Side-chain choices in a minibinder for a DUF1460 protein

The binder covers a surface made mostly of loops on a DUF1460 domain-containing protein from Prolixibacteraceae, where hydrophobic side chains lie among polar ones and exposed backbone groups. The binder has 64 residues and three helices.

Target sequence: MKSTLFFLVLIFTITSCTSKTKTVTETSVKAVYLQKDKEILEQILQLYSNEKNTATSDLIIKVGTFFKEMPYIAHTLETEPEQLIVNLREFDCTTFAENVLAVSRTIKCGTPSFEQFAKELQSIRYRNGIINGYPSRIHYFSDWIYESNKRNLIKDVSEEIANIPYTLKVNFMSTHPESYAQLKDTTLIPLIAAQEQEISKRKMYFIPEEKIVEFENLLKDGDIAGITTSIKGLDISHVVILQRVGERIHILHASQTANKVILSEETLEEYLKSSKSATGIMVARPL

Starting binder: MSERSKEQRKQRKEMRKVIERLMEEEGLDVDDKRNDEVIAIILFLFSPEVIDEKTILEIIKKVM

Structure prediction before any mutation:
Amino acid sequence: MKSTLFFLVLIFTITSCTSKTKTVTETSVKAVYLQKDKEILEQILQLYSNEKNTATSDLIIKVGTFFKEMPYIAHTLETEPEQLIVNLREFDCTTFAENVLAVSRTIKCGTPSFEQFAKELQSIRYRNGIINGYPSRIHYFSDWIYESNKRNLIKDVSEEIANIPYTLKVNFMSTHPESYAQLKDTTLIPLIAAQEQEISKRKMYFIPEEKIVEFENLLKDGDIAGITTSIKGLDISHVVILQRVGERIHILHASQTANKVILSEETLEEYLKSSKSATGIMVARPL
Amino acid sequence: MSERSKEQRKQRKEMRKVIERLMEEEGLDVDDKRNDEVIAIILFLFSPEVIDEKTILEIIKKVM
């Protein structure tokens, strides 16, 4: 509701209603978006307006399915200065998972709105929900799962499912700065390296690909999984949403190969076996 | 379609051409669907605004 209310207040002193609603002030997040993004969000919120009591996991499947066939585009967040970018028109694997979780959490809030969605998205994407330059965007899934578990956005269920230690040593970004546009600012490299060192100290767990079938019945619809990789210094190479189809787990994801959001024809097991570099999964269960 | 989105699509096409050339130089069949994962990983990891052929080749060799 723009400042239409405040034409009335041409009673006046004022006026410009910098909309002093407390919700706007408390939730004031400066997002970069197109009008079409706002329209897409409002359509989803209307479609699921009766779903406030639906489990977050079920909403994740509904919202993720709503985005099926949307185009795949990577690197849509790469602006200077770092800003909260809303893009519900196109996704990569990471922005798909982030936006699906943010929309699902917005559906469940007391007053669903674009402003609340922006708040949820910022909280999911940025360390402690605070934008402070490029390093504040969480770049590693292993860091995201740890931080989001601490903040009760998700539960890291990797240990309780398989209880298998994941030997994690992360240094990929700080050792390949030429591959990242924002790391042309070399003052950021030590900040990224410090984050990588903290991640590498953590005790983390995963489900090895050879044990997927053994533990598959403990995976649930709406679980967000990072596909762990043998690439040195890197934790994951892909992010997916898990969905059971019949008796087997499939993946709902923004697929670069398919150029769009799909629910996979293959099972998670088949997906992992077909990959030369995949080693397993880490699993976040939305709360 | 935004101007940034059009530029990003162009940059991705250019990066894909570089990836495919480097894969062919390493003896990989770019038409083999099993090698689509290599392309997908590289496009996931790296900004198309900068093309770092040395690091791309490093990843190609690691995933081979």

All structures and binding outcomes here are computational estimates, and none has been measured. Each candidate adds mutations to the incumbent, the best binder so far, and is compared with it.

1. What does I39A do in helix 2, where binder Ile39 only grazes target Gln256? Prediction: The candidate ranks far higher and becomes the incumbent. Ala39 is just as peripheral, so local contacts do not explain the gain. Helix 1 may settle differently, since binder Arg4 and Gln8 now meet target Ile73, and Arg4 takes over a salt bridge to target Glu90.

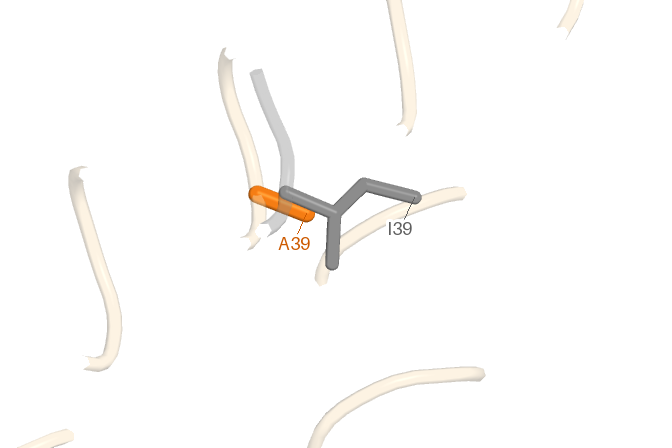
I39A, with the old side chain gray and the new one orange; target residues, blue in close-ups, are too distant to appear here. The close-ups each come from a single predicted structure, whose polar contacts are dashed; a bond that most other predictions lack is treated as absent in the text.

2. Binder Lys62, in helix 3, rests against target Ile231; how does K62Q fare? Prediction: It scores above the incumbent and is carried forward. Gln62 keeps that packing and adds a hydrogen bond to the backbone of target Lys232, a likely source of the benefit.

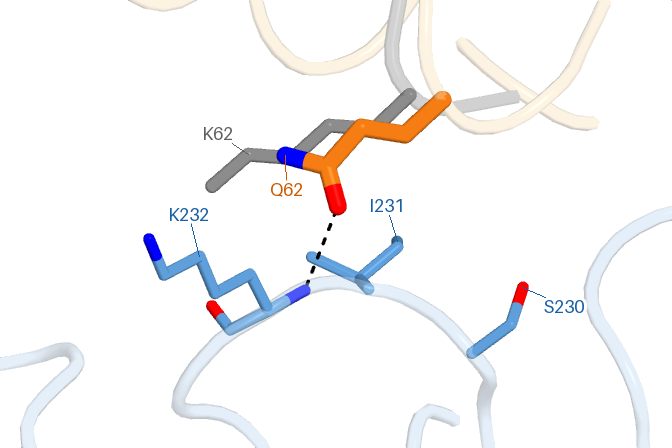
K62Q beside target Ser230, Ile231 and Lys232.

3. What follows from E37H+P48N+Q62I? In helix 2, binder Glu37 hydrogen-bonds to target Ser275, Lys276 and Ser277. The binder's loop residue Pro48 lies against target His75, and its Gln62 contacts target Ile231 and Lys232. Prediction: The candidate ranks far lower and is dropped. It cannot be placed reliably on the target, so its contacts are unknown, and no single mutation can be blamed.

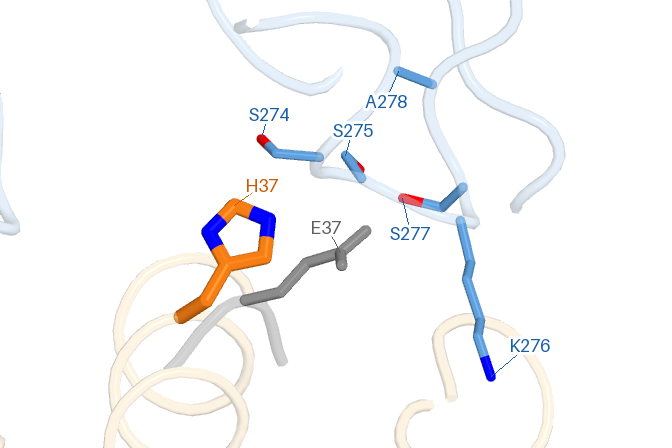
E37H with the target segment from Ser274 to Ala278.

4. How does F46Y compare, given that Phe46 in the binder's loop packs against target Phe172 and Ser179? Prediction: The mutation is predicted to be neutral and is not kept. Tyr46 trades target Phe172 for Tyr180 while preserving a backbone hydrogen bond to target His75. Contacts gained in helix 1 may offset others lost in the loop.

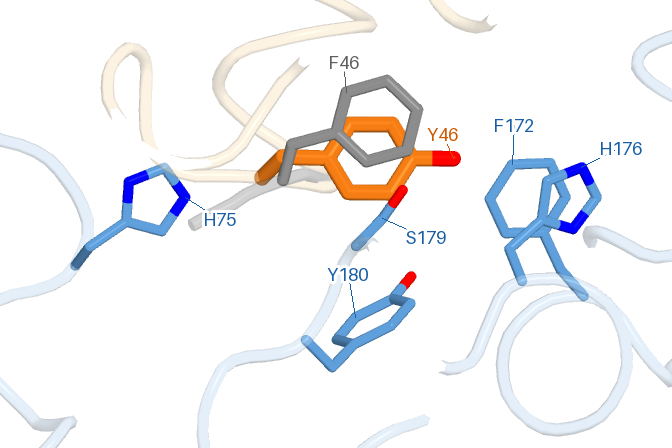
F46Y among target His75, Phe172, Ser179 and Tyr180.

5. Binder Arg12, in helix 1, touches target Gln256 and hydrogen-bonds to target Asn259; what does R12K change? Prediction: The rank is about the same, and the incumbent stays. Lys12 reaches both partners, suggesting that either long, positive side chain can serve.

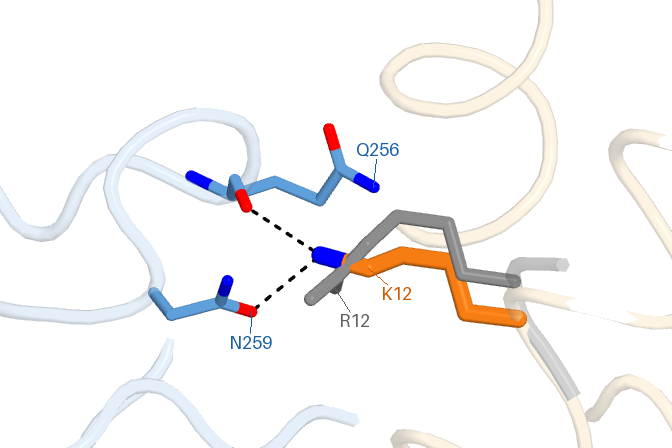
R12K near target Gln256 and Asn259.

6. What happens with E37R, at the binder glutamate that hydrogen-bonds to target Ser275, Ser277 and the nearby backbone? Prediction: Computed binding is weaker, so Glu37 stays. Arg37 bonds to target Tyr271 and Ser274 instead. Its side chain donates hydrogen bonds where glutamate accepts them, which probably suits this loop less well.

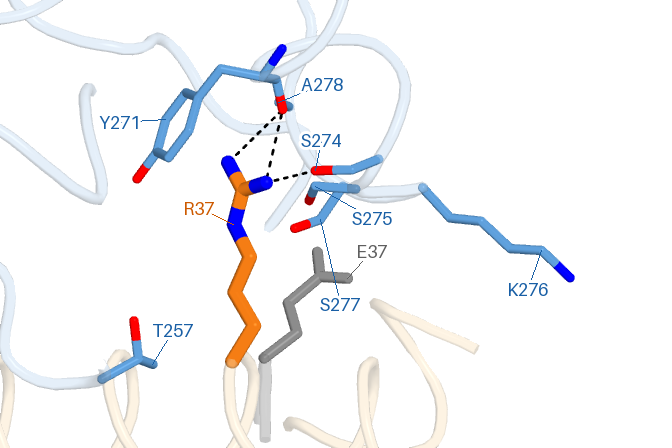
E37R with target Tyr271, Ser274, Ser275 and Ser277.

7. Where does R12E+A40E+D52N rank? Binder Arg12 contacts target Gln256 and Asn259, binder Ala40 in helix 2 brushes target Gln256, and the binder's loop residue Asp52 sits near the like charge of target Glu178. Prediction: It is about level with the incumbent, which remains. Glu12 hydrogen-bonds to target Gln256 and Asn52 to target Ser179, while Glu40 makes little contact. Relief of repulsion may be balanced by the hydrogen bonds that binder Ser47 loses.

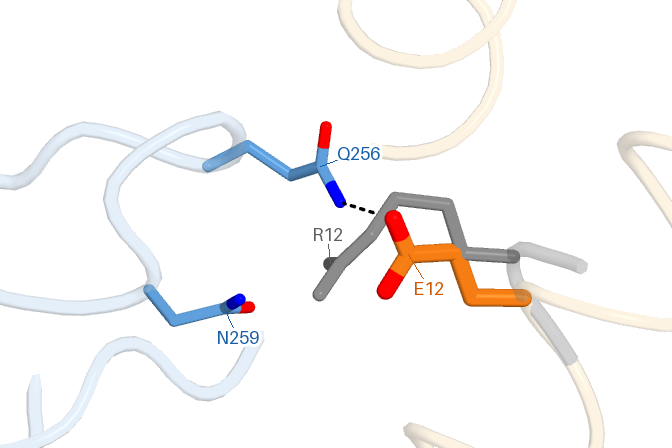
R12E beside target Gln256 and Asn259.

8. Binder Gln62 lies against target Ile231 and bonds to the backbone of target Lys232; what is the effect of Q62R? Prediction: The candidate scores below the incumbent and is set aside. Arg62 retains the packing but lacks the hydrogen bond, as lysine did. A neutral amide seems to fit here better than a long, positive side chain.

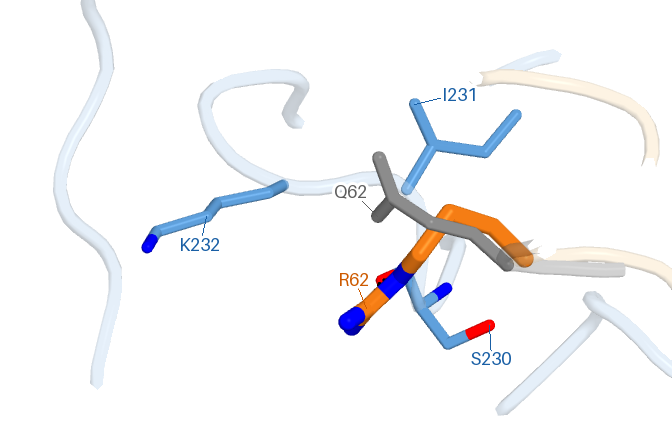
Q62R next to target Ser230, Ile231 and Lys232.

9. How does R9H+A40F+E58D fare? Binder Arg9 in helix 1 leans on target Asn259, binder Ala40 skims target Gln256, and binder Glu58 in helix 3 hydrogen-bonds to target His176. Prediction: The set is predicted to be deleterious and is not kept. Phe40 gains packing with target His238 and Gln256, but His9 and Asp58 hardly reach their partners. Their shorter reach may outweigh that gain, though the effects cannot be separated.

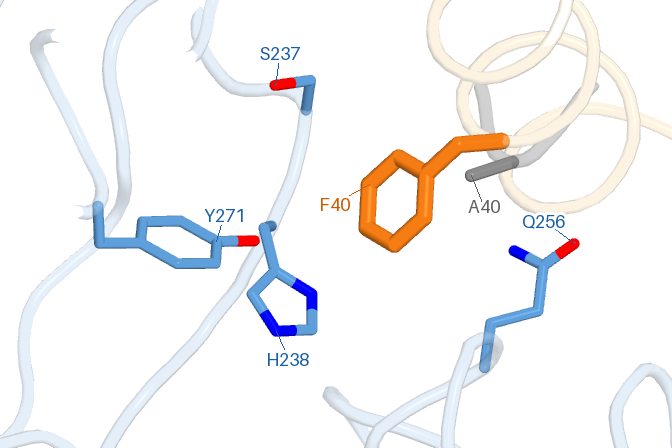
A40F among target Ser237, His238, Gln256 and Tyr271.

10. What comes of F44S+L45V+S47Y? At the end of helix 2, binder Phe44 packs against target Cys93 and Ser237, and binder Leu45 against target Phe172 and Leu234. Ser47, in the following binder loop, hydrogen-bonds to target Ser179 and Ala181. Prediction: Modelled binding is weaker, and the incumbent holds. Val45 and Tyr47 keep those partners, whereas Ser44 nearly loses touch with the target. The missing aromatic ring is a plausible cause, though it is not tested alone.

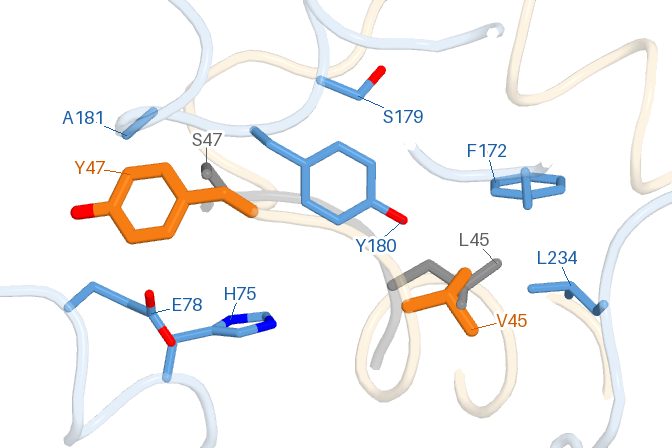
S47Y and L45V with target His75, Phe172, Ser179, Ala181 and Leu234.

11. How does E37D compare, at the site where binder Glu37 bonds to the target loop from Ser275 to Ser277? Prediction: It ranks lower, leaving Glu37 in place. Asp37 only brushes target Ser274 and Ser275. The charge is unchanged, but a side chain one methylene shorter apparently cannot reach far enough to form the hydrogen bonds.

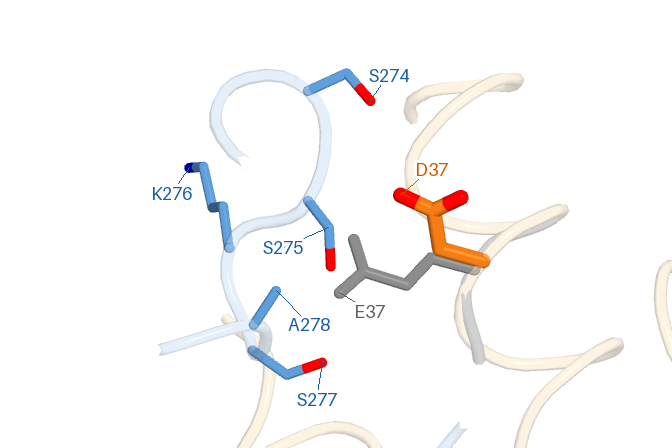
E37D alongside target Ser274 through Ala278.

12. What does Q8L+R12E+F46L do? In helix 1, binder Gln8 contacts target Ile73 and Ala74, and binder Arg12 contacts target Gln256 and Asn259. Binder Phe46 rests on target Phe172 and Ser179. Prediction: Computed binding is stronger, and this candidate becomes the incumbent. Leu8 lies across target Ile73, His75 and Thr76, Glu12 hydrogen-bonds to target Gln256, and Leu46 keeps the phenylalanine's partners. Nonpolar packing by Leu8 may help, but other helix 1 contacts also shift, and the credit belongs to the set.

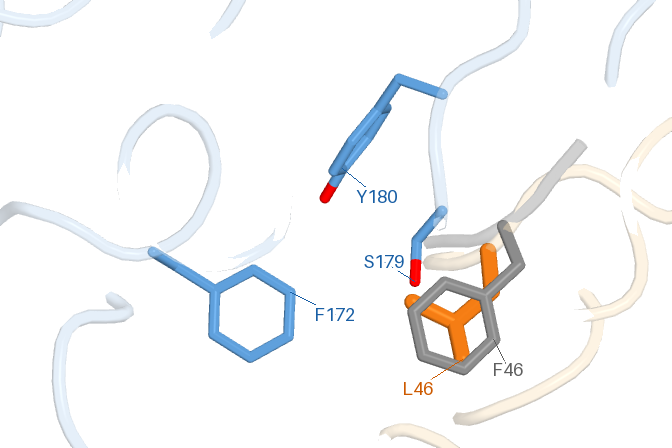
F46L beside target Phe172, Ser179 and Tyr180.

13. Where does S5W+L45M+D52H stand? Binder Ser5 in helix 1 hydrogen-bonds to target Glu90, binder Leu45 touches target Leu234, and binder Asp52 contacts target Glu178 and Ser179. Prediction: It scores about the same and is not adopted. Trp5 adds target Thr76, Met45 adds packing with target Phe172 and Ile231, and His52 removes a like-charge pairing but loses target Ser179. Packing lost by binder Phe44 and Val63 may help cancel the gains.

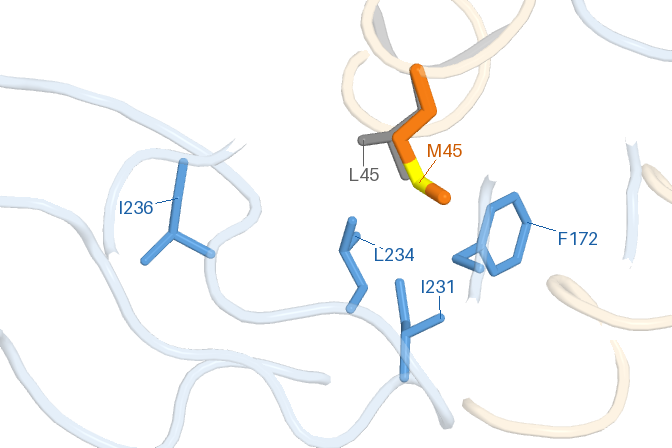
L45M among target Phe172, Ile231, Leu234 and Ile236.

14. Binder Glu7, in helix 1, has no lasting contact with the target; what follows from E7R? Prediction: The reversal is predicted to be neutral, and Glu7 stays. Arg7 finds no regular partner either, which probably explains why the charge matters little.

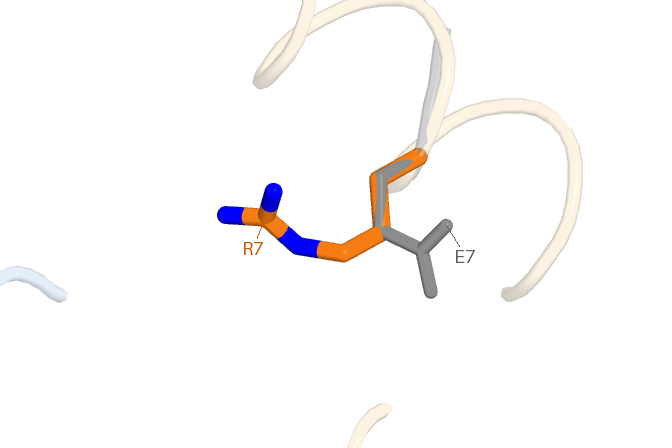
E7R, with no target residue near enough to be drawn.

15. How does L8H+E58R+I59L compare? Binder Leu8 covers target Ile73, His75 and Thr76. In helix 3, binder Glu58 bonds to target His176 and binder Ile59 meets target Phe172. Prediction: The candidate scores far below the incumbent and is dropped. His8 loses target Thr76 but bonds to the target's His75 backbone, while Arg58 and Leu59 keep their partners. Binder Val50 also loses packing, yet these modest changes do not explain so large a fall.

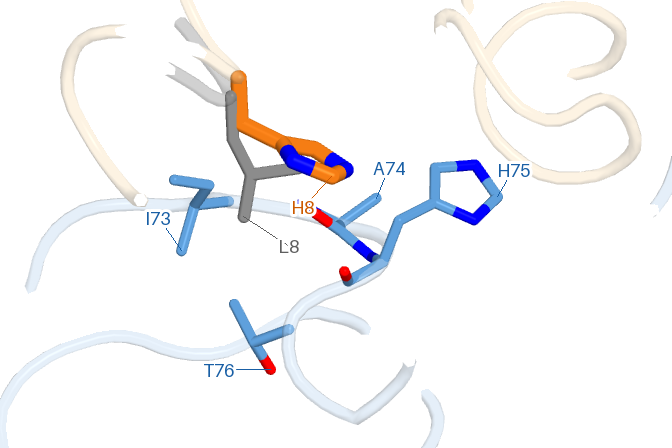
L8H with target Ile73, Ala74, His75 and Thr76.

16. Binder Ser47 shares a backbone-to-backbone hydrogen bond with target Ser179; what does S47N change? Prediction: The rank is essentially unchanged, and the incumbent stays. Asn47 makes the same bond, so the swap is probably tolerated because the main chain supplies the contact.

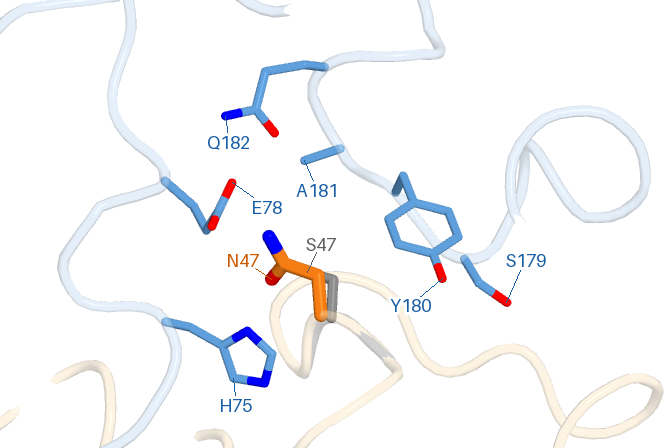
S47N near target His75, Ser179, Tyr180 and Ala181.

The best design overall is candidate 12, which carries Q8L+R12E+I39A+F46L+K62Q. It ranks far higher than the start, and its interface is predicted with confidence.

Final binder: MSERSKELRKQEKEMRKVIERLMEEEGLDVDDKRNDEVAAIILFLLSPEVIDEKTILEIIKQVM

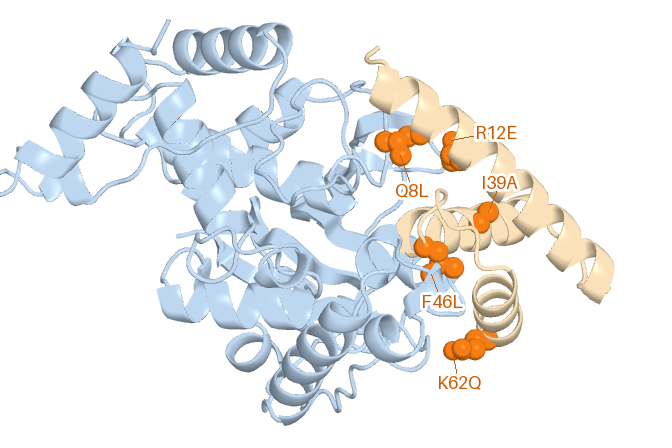
The final complex, with the target pale blue, the binder pale orange and side chains that differ from the start as orange spheres.

Against this target, the predictions favor a hydrophobic centre: binder Phe44 against target Cys93 and Ser237, binder Leu45 against target Leu234, and binder Leu46 and Ile59 against target Phe172. Backbone hydrogen bonds to target His75 and Ser179 hold the binder's loop, where position 46 accepts leucine or an aromatic ring and position 47 serine or asparagine.

Around that centre, they favor a small alanine at binder position 39, and glutamine over lysine or arginine at 62. Glutamate outranks aspartate and arginine at 37, although its hydrogen bonds do not appear in the final model. Binder Leu8, lying on the target loop around Ile73, is favored together with Glu12 and Leu46, while position 7 tolerates either charge.

The predictions argue against shortening binder Glu37, reversing its charge, or giving up the amide at 62. With less certainty, because the mutations come in groups, they also discourage removing the binder's Phe44 ring, shortening its Arg9 and Glu58, or combining L8H+E58R+I59L.